# Fitting a helical minibinder to an arginine-rich site on a regulatory protein

The most distinctive residue of this site is an arginine that projects from a strand, between more arginines and a hydrophobic isoleucine-leucine pair. The target is a regulatory protein, possibly a single domain of it, and the binder has 68 residues. All structures and binding effects here were computed, not measured.

Target sequence: MSTRTFRITVRGVFDGLGAEQRAELLARAAEHDILRAAFTPEGHLSYDVAARPAFTFRFVDSGEEEEDILEASERAEEAAKAWLTERGYGYKNLRSQAEDLSQAPLGKRQRRAAARKTA

Starting binder: SEIFRHLKEEARYNAGEAENEEEFQEVLRFVASVARRMAGDPEFPRKARRLVPELRVIHDEAMRRRAQ

Folding the sequences together gives this model.
């Protein structure tokens, strides 16, 4: 397979939010409900600042080689930082985690791959 | 389900970031809130309840690391 699909999550904690900034986030909270969470190229943001200042961005990206996940993670982190910086929201503890869906075993393809590798 | 996977990942992160018992209890309330909204899938509340002890372990470990 020449195309790999990557899922990247970028998580962090809002930090130093003023009252107006908190009000902005609360006003849009319905759009950021975890039940609406999805992986998108532009990065879907979820949060529940009424409960905790933590947030999660979810990105989908692609590459050709296994190591391309590293650049995909960097792009996701930069996109998340840009979203926050553009709005003046402070943050801390930013971390990313990535998954290569081409390596997630399911069904018939996974059985063939497993058989070949055990040889 | 994808929604449970999202809940689990967010709850684990939040449990690790919680700085005290009050913040940890808010994580548990968040999990309970989502589980109630997903009660139409009877396995969802069951899985959410099993998540709670794991979250406590994560939080306790994070607090121990902070104490050092």

Each trial was compared with the baseline, meaning the best design up to then. Residues are the binder's unless marked as the target's.

## Helix 1 along the target's strands

As a variant of the starting baseline, Y13N+A18Y+E23T was a weaker predicted binder. Tyr13 had lain against target Arg11, Gly12, Val13 and Ala54 and hydrogen-bonded to the backbone of target Asn93, while the other two positions lacked steady contacts. Losing the ring is the likeliest cause, but the changes came together and the variant could not be placed reliably.

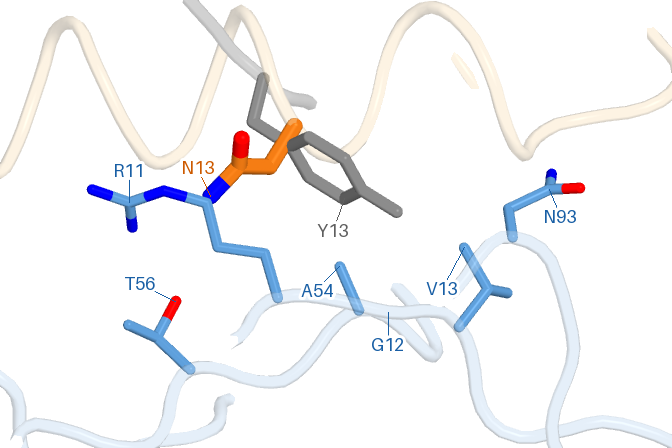
Y13N overlaid on the earlier pose near target Arg11, Val13 and Asn93, with the old side chain gray, the new one orange and target residues blue. Each close-up shows one of several predicted models, with close polar atoms joined by dashes; the text follows the consensus of the predictions, so the two can differ.

From what the model said, N14F likely enhanced binding greatly. Asn14 had rested on target Arg52, whereas Phe14 lay against target Arg11 and Ala54. Nearby, Glu10 switched its hydrogen bond from target Ser46 to target Thr56, and Tyr13 reached target Gln97. The ring may have helped reseat the helix on the strands, and N14F entered the baseline.

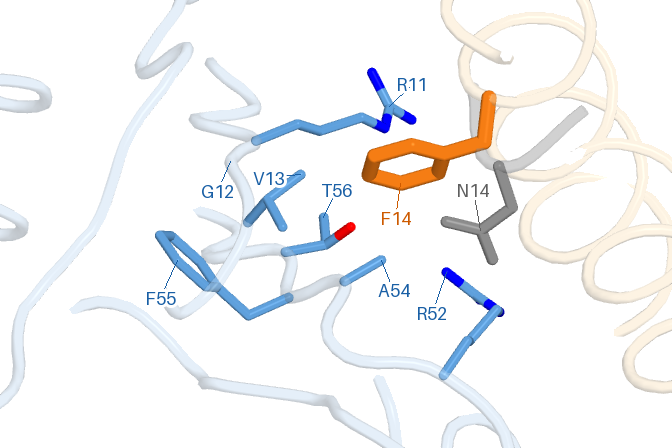
N14F beside target Arg11, Arg52 and Ala54.

Let's talk about Y13F, which badly hurt predicted binding. The ring stayed on target Arg11 but traded target Gln97 for target Arg95. That suggests the hydroxyl mattered, although it had no hydrogen bond to the target in this baseline to explain the size of the drop.

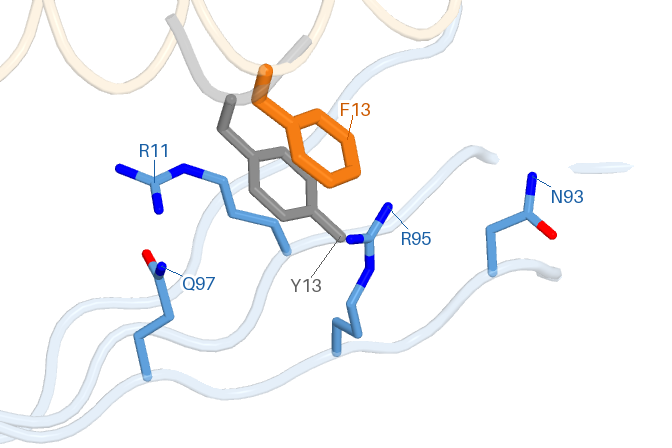
Y13F among target Arg11, Arg95 and Gln97.

## Helices 1 and 2 across the site

The target was predicted to associate far less readily with the R37Y variant. Tyr37 kept the contact with target Leu35 but, being neutral, lost the salt bridge to target Asp33. Bridges from Glu2 to target Arg7 and Arg5 to target Glu99 also disappeared, so the cost may have extended beyond one charge pair.

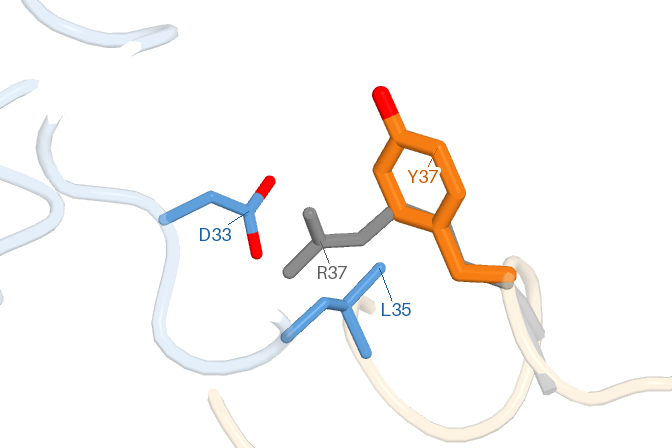
R37Y next to target Asp33 and Leu35.

The binder bearing E2Y+F14L+E17Y fell far below the baseline in the predictions. Glu2 and Glu17 gave up salt bridges to target Arg7 and Arg95, and Leu14 only grazed target Arg52 and Ala54. Tyr17 found new contacts, including a hydrogen bond to target Lys92, but these apparently could not offset the combined losses.

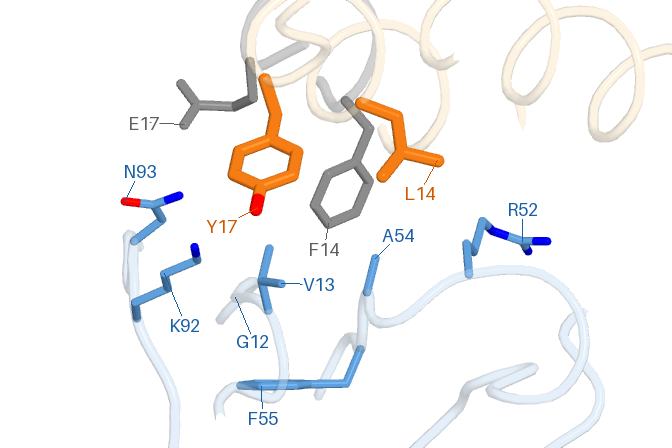
F14L and E17Y with target Arg52, Ala54, Lys92 and Asn93.

As a variant of the baseline, E26Y+V34Y was a much weaker predicted binder. Position 26 stayed at the fringe. Val34 had only brushed target Ile34 and Leu35, while Tyr34 pressed against both and hydrogen-bonded to target Asp33. However, Tyr13 lost target Gln97 and Phe14 lost target Arg11, so added bulk on helix 2 may have displaced helix 1.

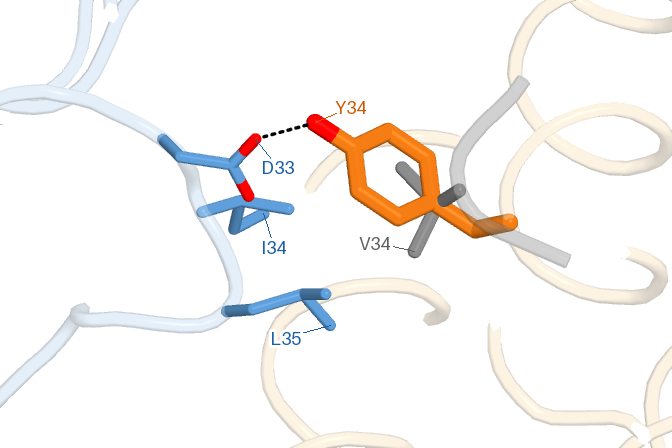
V34Y beside target Asp33, Ile34 and Leu35.

According to the model, R5A+E10M+F30R likely diminished binding sharply, leaving no dependable pose. Glu10 had paired with target Arg52 and Arg58 and hydrogen-bonded to target Thr56, a role methionine cannot fill. Arg5 had paired with target Glu99, and Phe30 had covered target Ile34 and Arg52. Removing an acid and adding a base near these arginines plausibly both hurt.

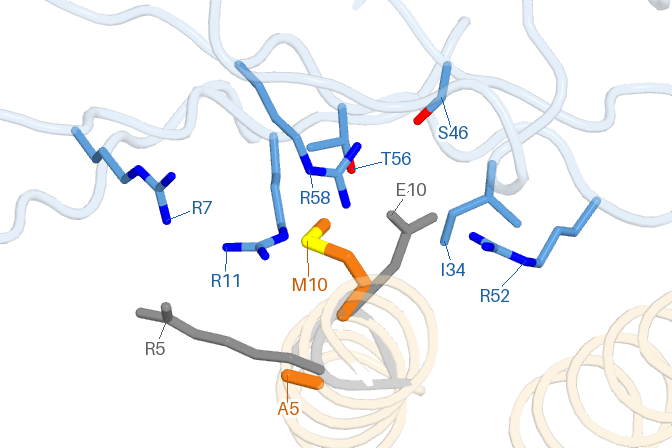
E10M and R5A overlaid on the earlier pose near target Arg7, Arg52, Thr56 and Arg58.

## The arginine cluster and its hydrophobic neighbours

Next, consider E10D+P45V, which helped predicted binding and was carried forward. The shorter Asp10 kept target Arg58 and Thr56, bridged to target Arg11 instead of target Arg52, and touched target Ile34. Target Arg52 now paired with Glu23 and Glu26. This redistribution of charge pairs probably helped, as position 45 had no steady contact before or after, but neither change was tested alone.

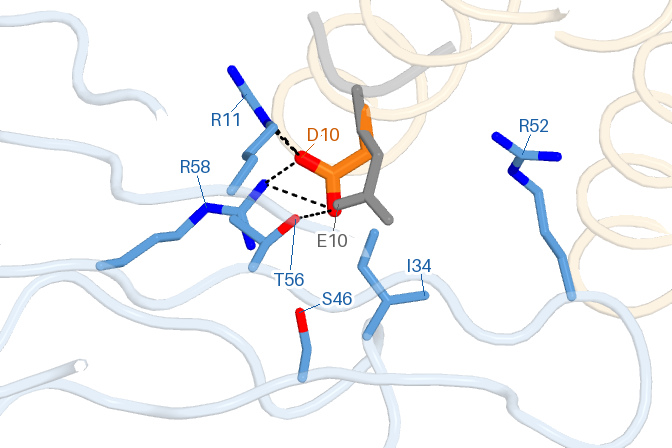
E10D among target Arg11, Arg52, Thr56 and Arg58.

The binder bearing I3M+H6L+E26Q outperformed the baseline in the model and replaced it. Met3 stayed on target Leu35, which Phe44 now joined. Leu6 gave up histidine's hydrogen bonds and nestled against target Ala37, Phe39 and Arg58, while Gln26 still touched target Arg52 without a salt bridge. Better hydrophobic packing may have outweighed the lost polar contacts, though the credit cannot be divided.

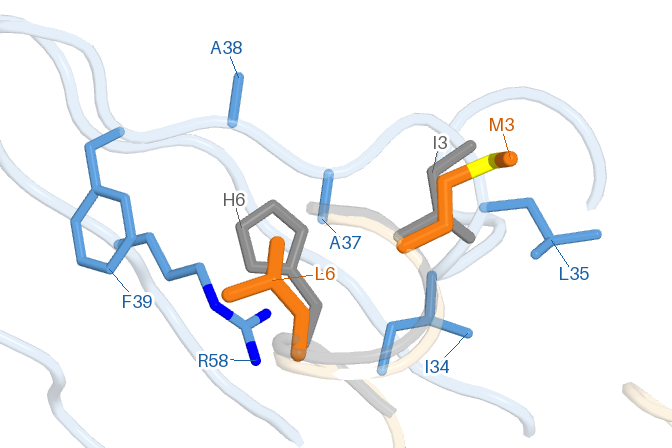
H6L and I3M with target Leu35, Ala37, Phe39 and Arg58.

The D10Q+Y13E+M38Y variant was expected to associate far less readily, and its placement was uncertain. It removed the charge pairing with target Arg11 and Arg58, replaced the ring on target Arg11 and Gln97, and put a bulkier residue where Met38 had met target Leu35. Any of these could have contributed.

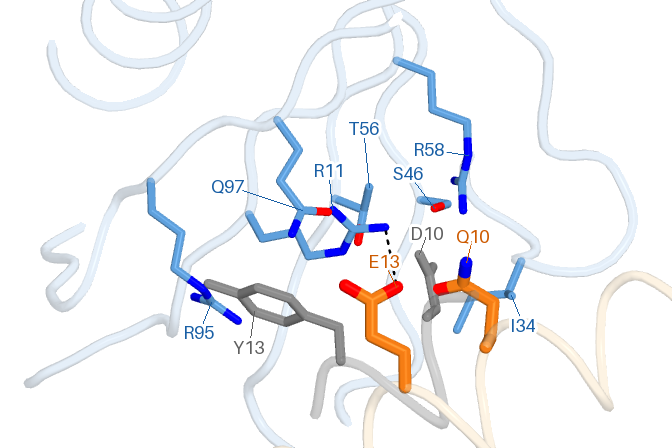
D10Q and Y13E near target Arg11, Arg58 and Gln97.

As a variant of the baseline, R37K was about equally effective in the predictions and was not kept. Lys37 preserved the salt bridge to target Asp33 and also leaned on target Leu35. Taken with the tyrosine result, this suggests that positive charge matters more here than the exact side chain.

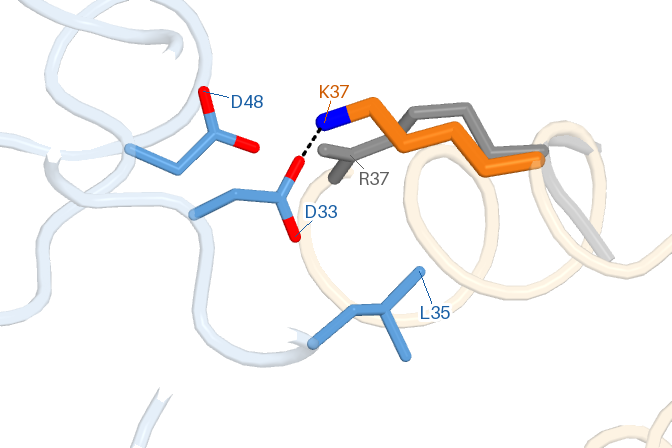
R37K beside target Asp33, Leu35 and Asp48.

From what the model said, D10H+F44Y likely weakened binding severely. His10 retained only target Ile34, losing both salt bridges and the hydrogen bond to target Thr56, and Tyr44 scarcely reached target Leu35. The missing carboxylate is the natural suspect, although this trial did not isolate it.

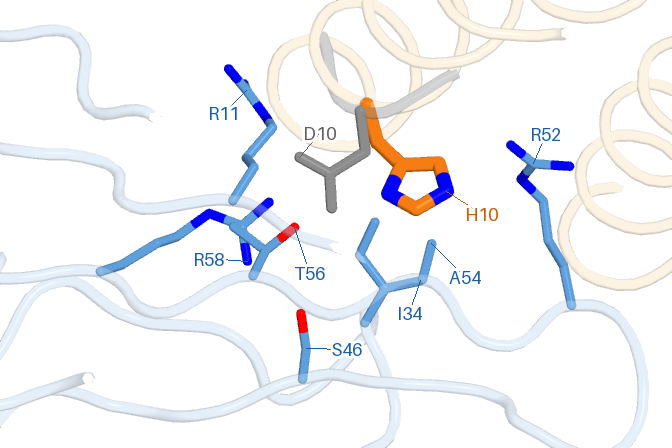
D10H among target Arg11, Ile34, Thr56 and Arg58.

## Side chains around the central acid

Let's turn to F14Y, which left predicted binding about the same and was not adopted. Phe14 had contacted target Arg11, Arg52 and Ala54. Tyr14 kept the alanine contact and hydrogen-bonded to target Thr56, perhaps an even trade of packing for a polar bond.

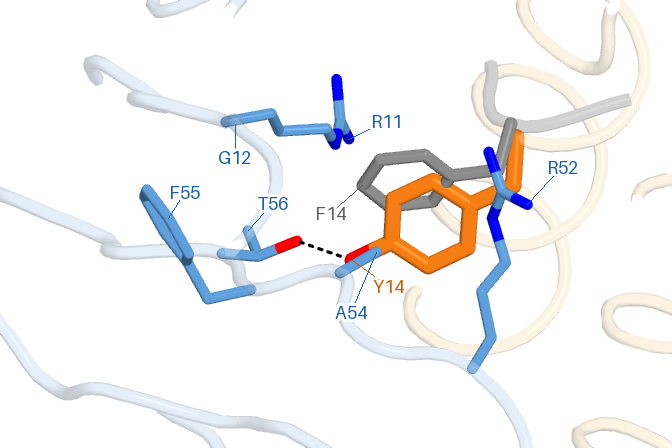
F14Y near target Arg11, Ala54 and Thr56.

The target was modelled as associating less readily with the Q26Y variant. Both glutamine and tyrosine rested against target Arg52, so the contacts do not explain the decline.

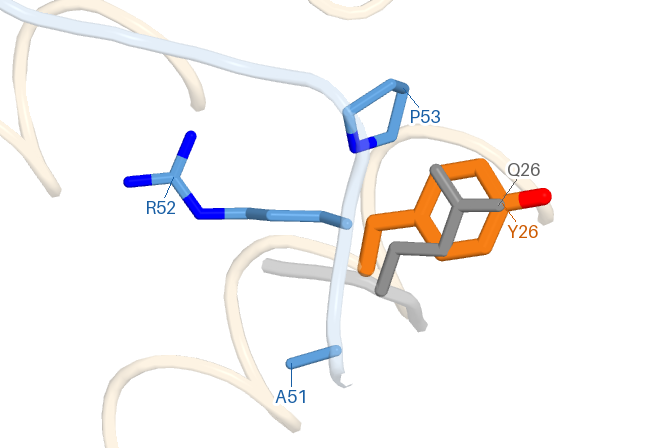
Q26Y beside target Ala51, Arg52 and Pro53.

The binder bearing L6F performed like the baseline in the model, so Leu6 stayed. Phe6 kept target Ala37, Phe39 and Arg58 and added target Ile34. This patch seems to accept either hydrophobic side chain without rewarding the larger one.

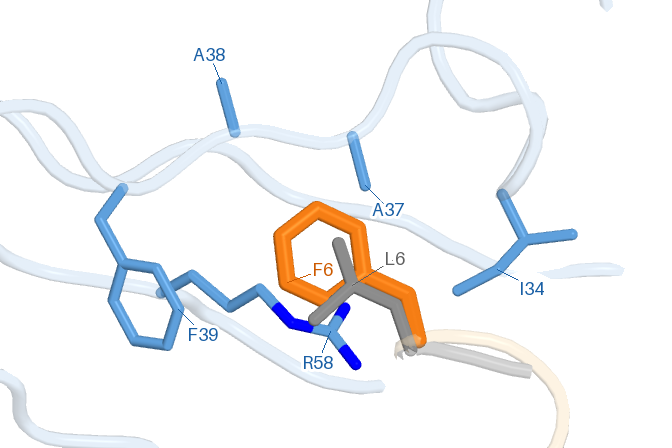
L6F with target Ile34, Ala37, Phe39 and Arg58.

As a variant of the baseline, Y13F+Q26E was a weaker predicted binder. Phe13 kept target Arg11 and Gln97 and added target Arg95, while Glu26 touched target Arg52 without forming a salt bridge. The contacts offer no clear cause, but the direction matched Y13F alone.

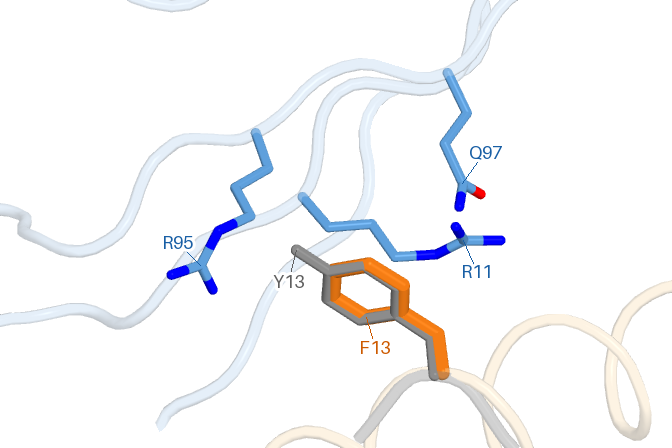
Y13F beside target Arg11, Arg95 and Gln97.

By the model's account, R5L+F14S likely had little effect on binding, and it was not kept. Leu5 made no steady contact but removed a positive charge near target Arg7. Ser14 replaced ring packing with a hydrogen bond to target Arg52, and Tyr13 lost target Gln97. Reduced repulsion may have offset lost packing, or serine may simply have been adequate here.

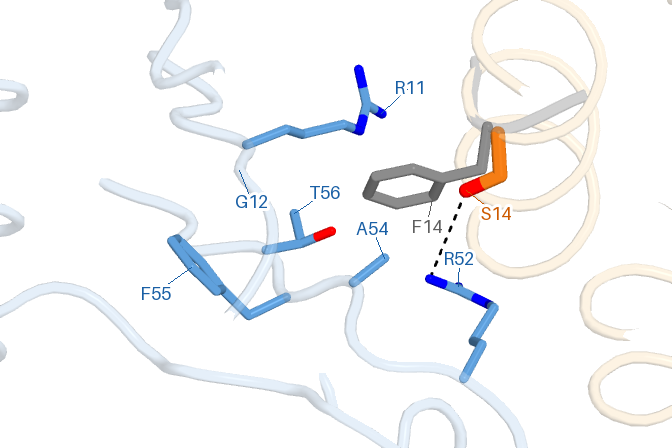
F14S near target Arg11, Arg52 and Ala54.

## The whole interface

The best design was the start plus I3M+H6L+E10D+N14F+E26Q+P45V. It ranked far above the start in predicted binding, with a confidently modelled interface.

Final binder: SEMFRLLKEDARYFAGEAENEEEFQQVLRFVASVARRMAGDPEFVRKARRLVPELRVIHDEAMRRRAQ

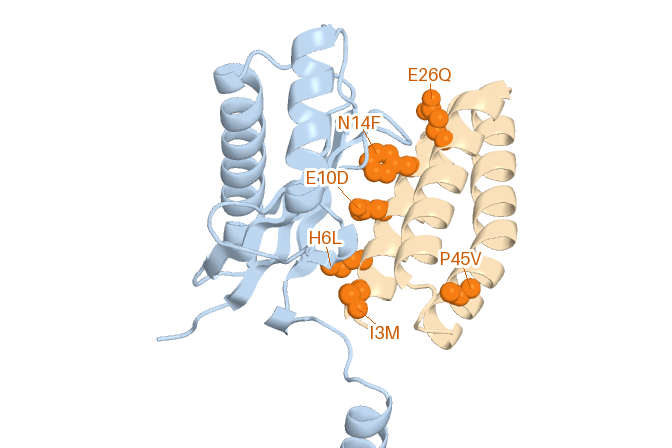
The final complex, with the target pale blue, the binder pale orange and side chains that differ from the start as orange spheres.

The predictions favor an acid at binder position 10, with aspartate reaching target Arg11, Arg58 and Thr56, and tyrosine at 13 against target Arg11 and Gln97. At 14 they favor phenylalanine over asparagine, although tyrosine did as well, as did serine alongside R5L. Position 37 suits arginine or lysine facing target Asp33, and position 6 suits leucine or phenylalanine by target Phe39. In the best model, Met3, Phe30, Val34, Met38 and Phe44 covered the target's Ile34-Leu35 pair, while Glu2 and Glu17 paired with target Arg7 and Arg95.

The predictions argue against phenylalanine at 13 and tyrosine at 26 or 37. Less directly, since the evidence came from combined changes, they also discourage removing the acids at 2, 10 and 17, placing arginine at 30, or putting a bulky ring at 34.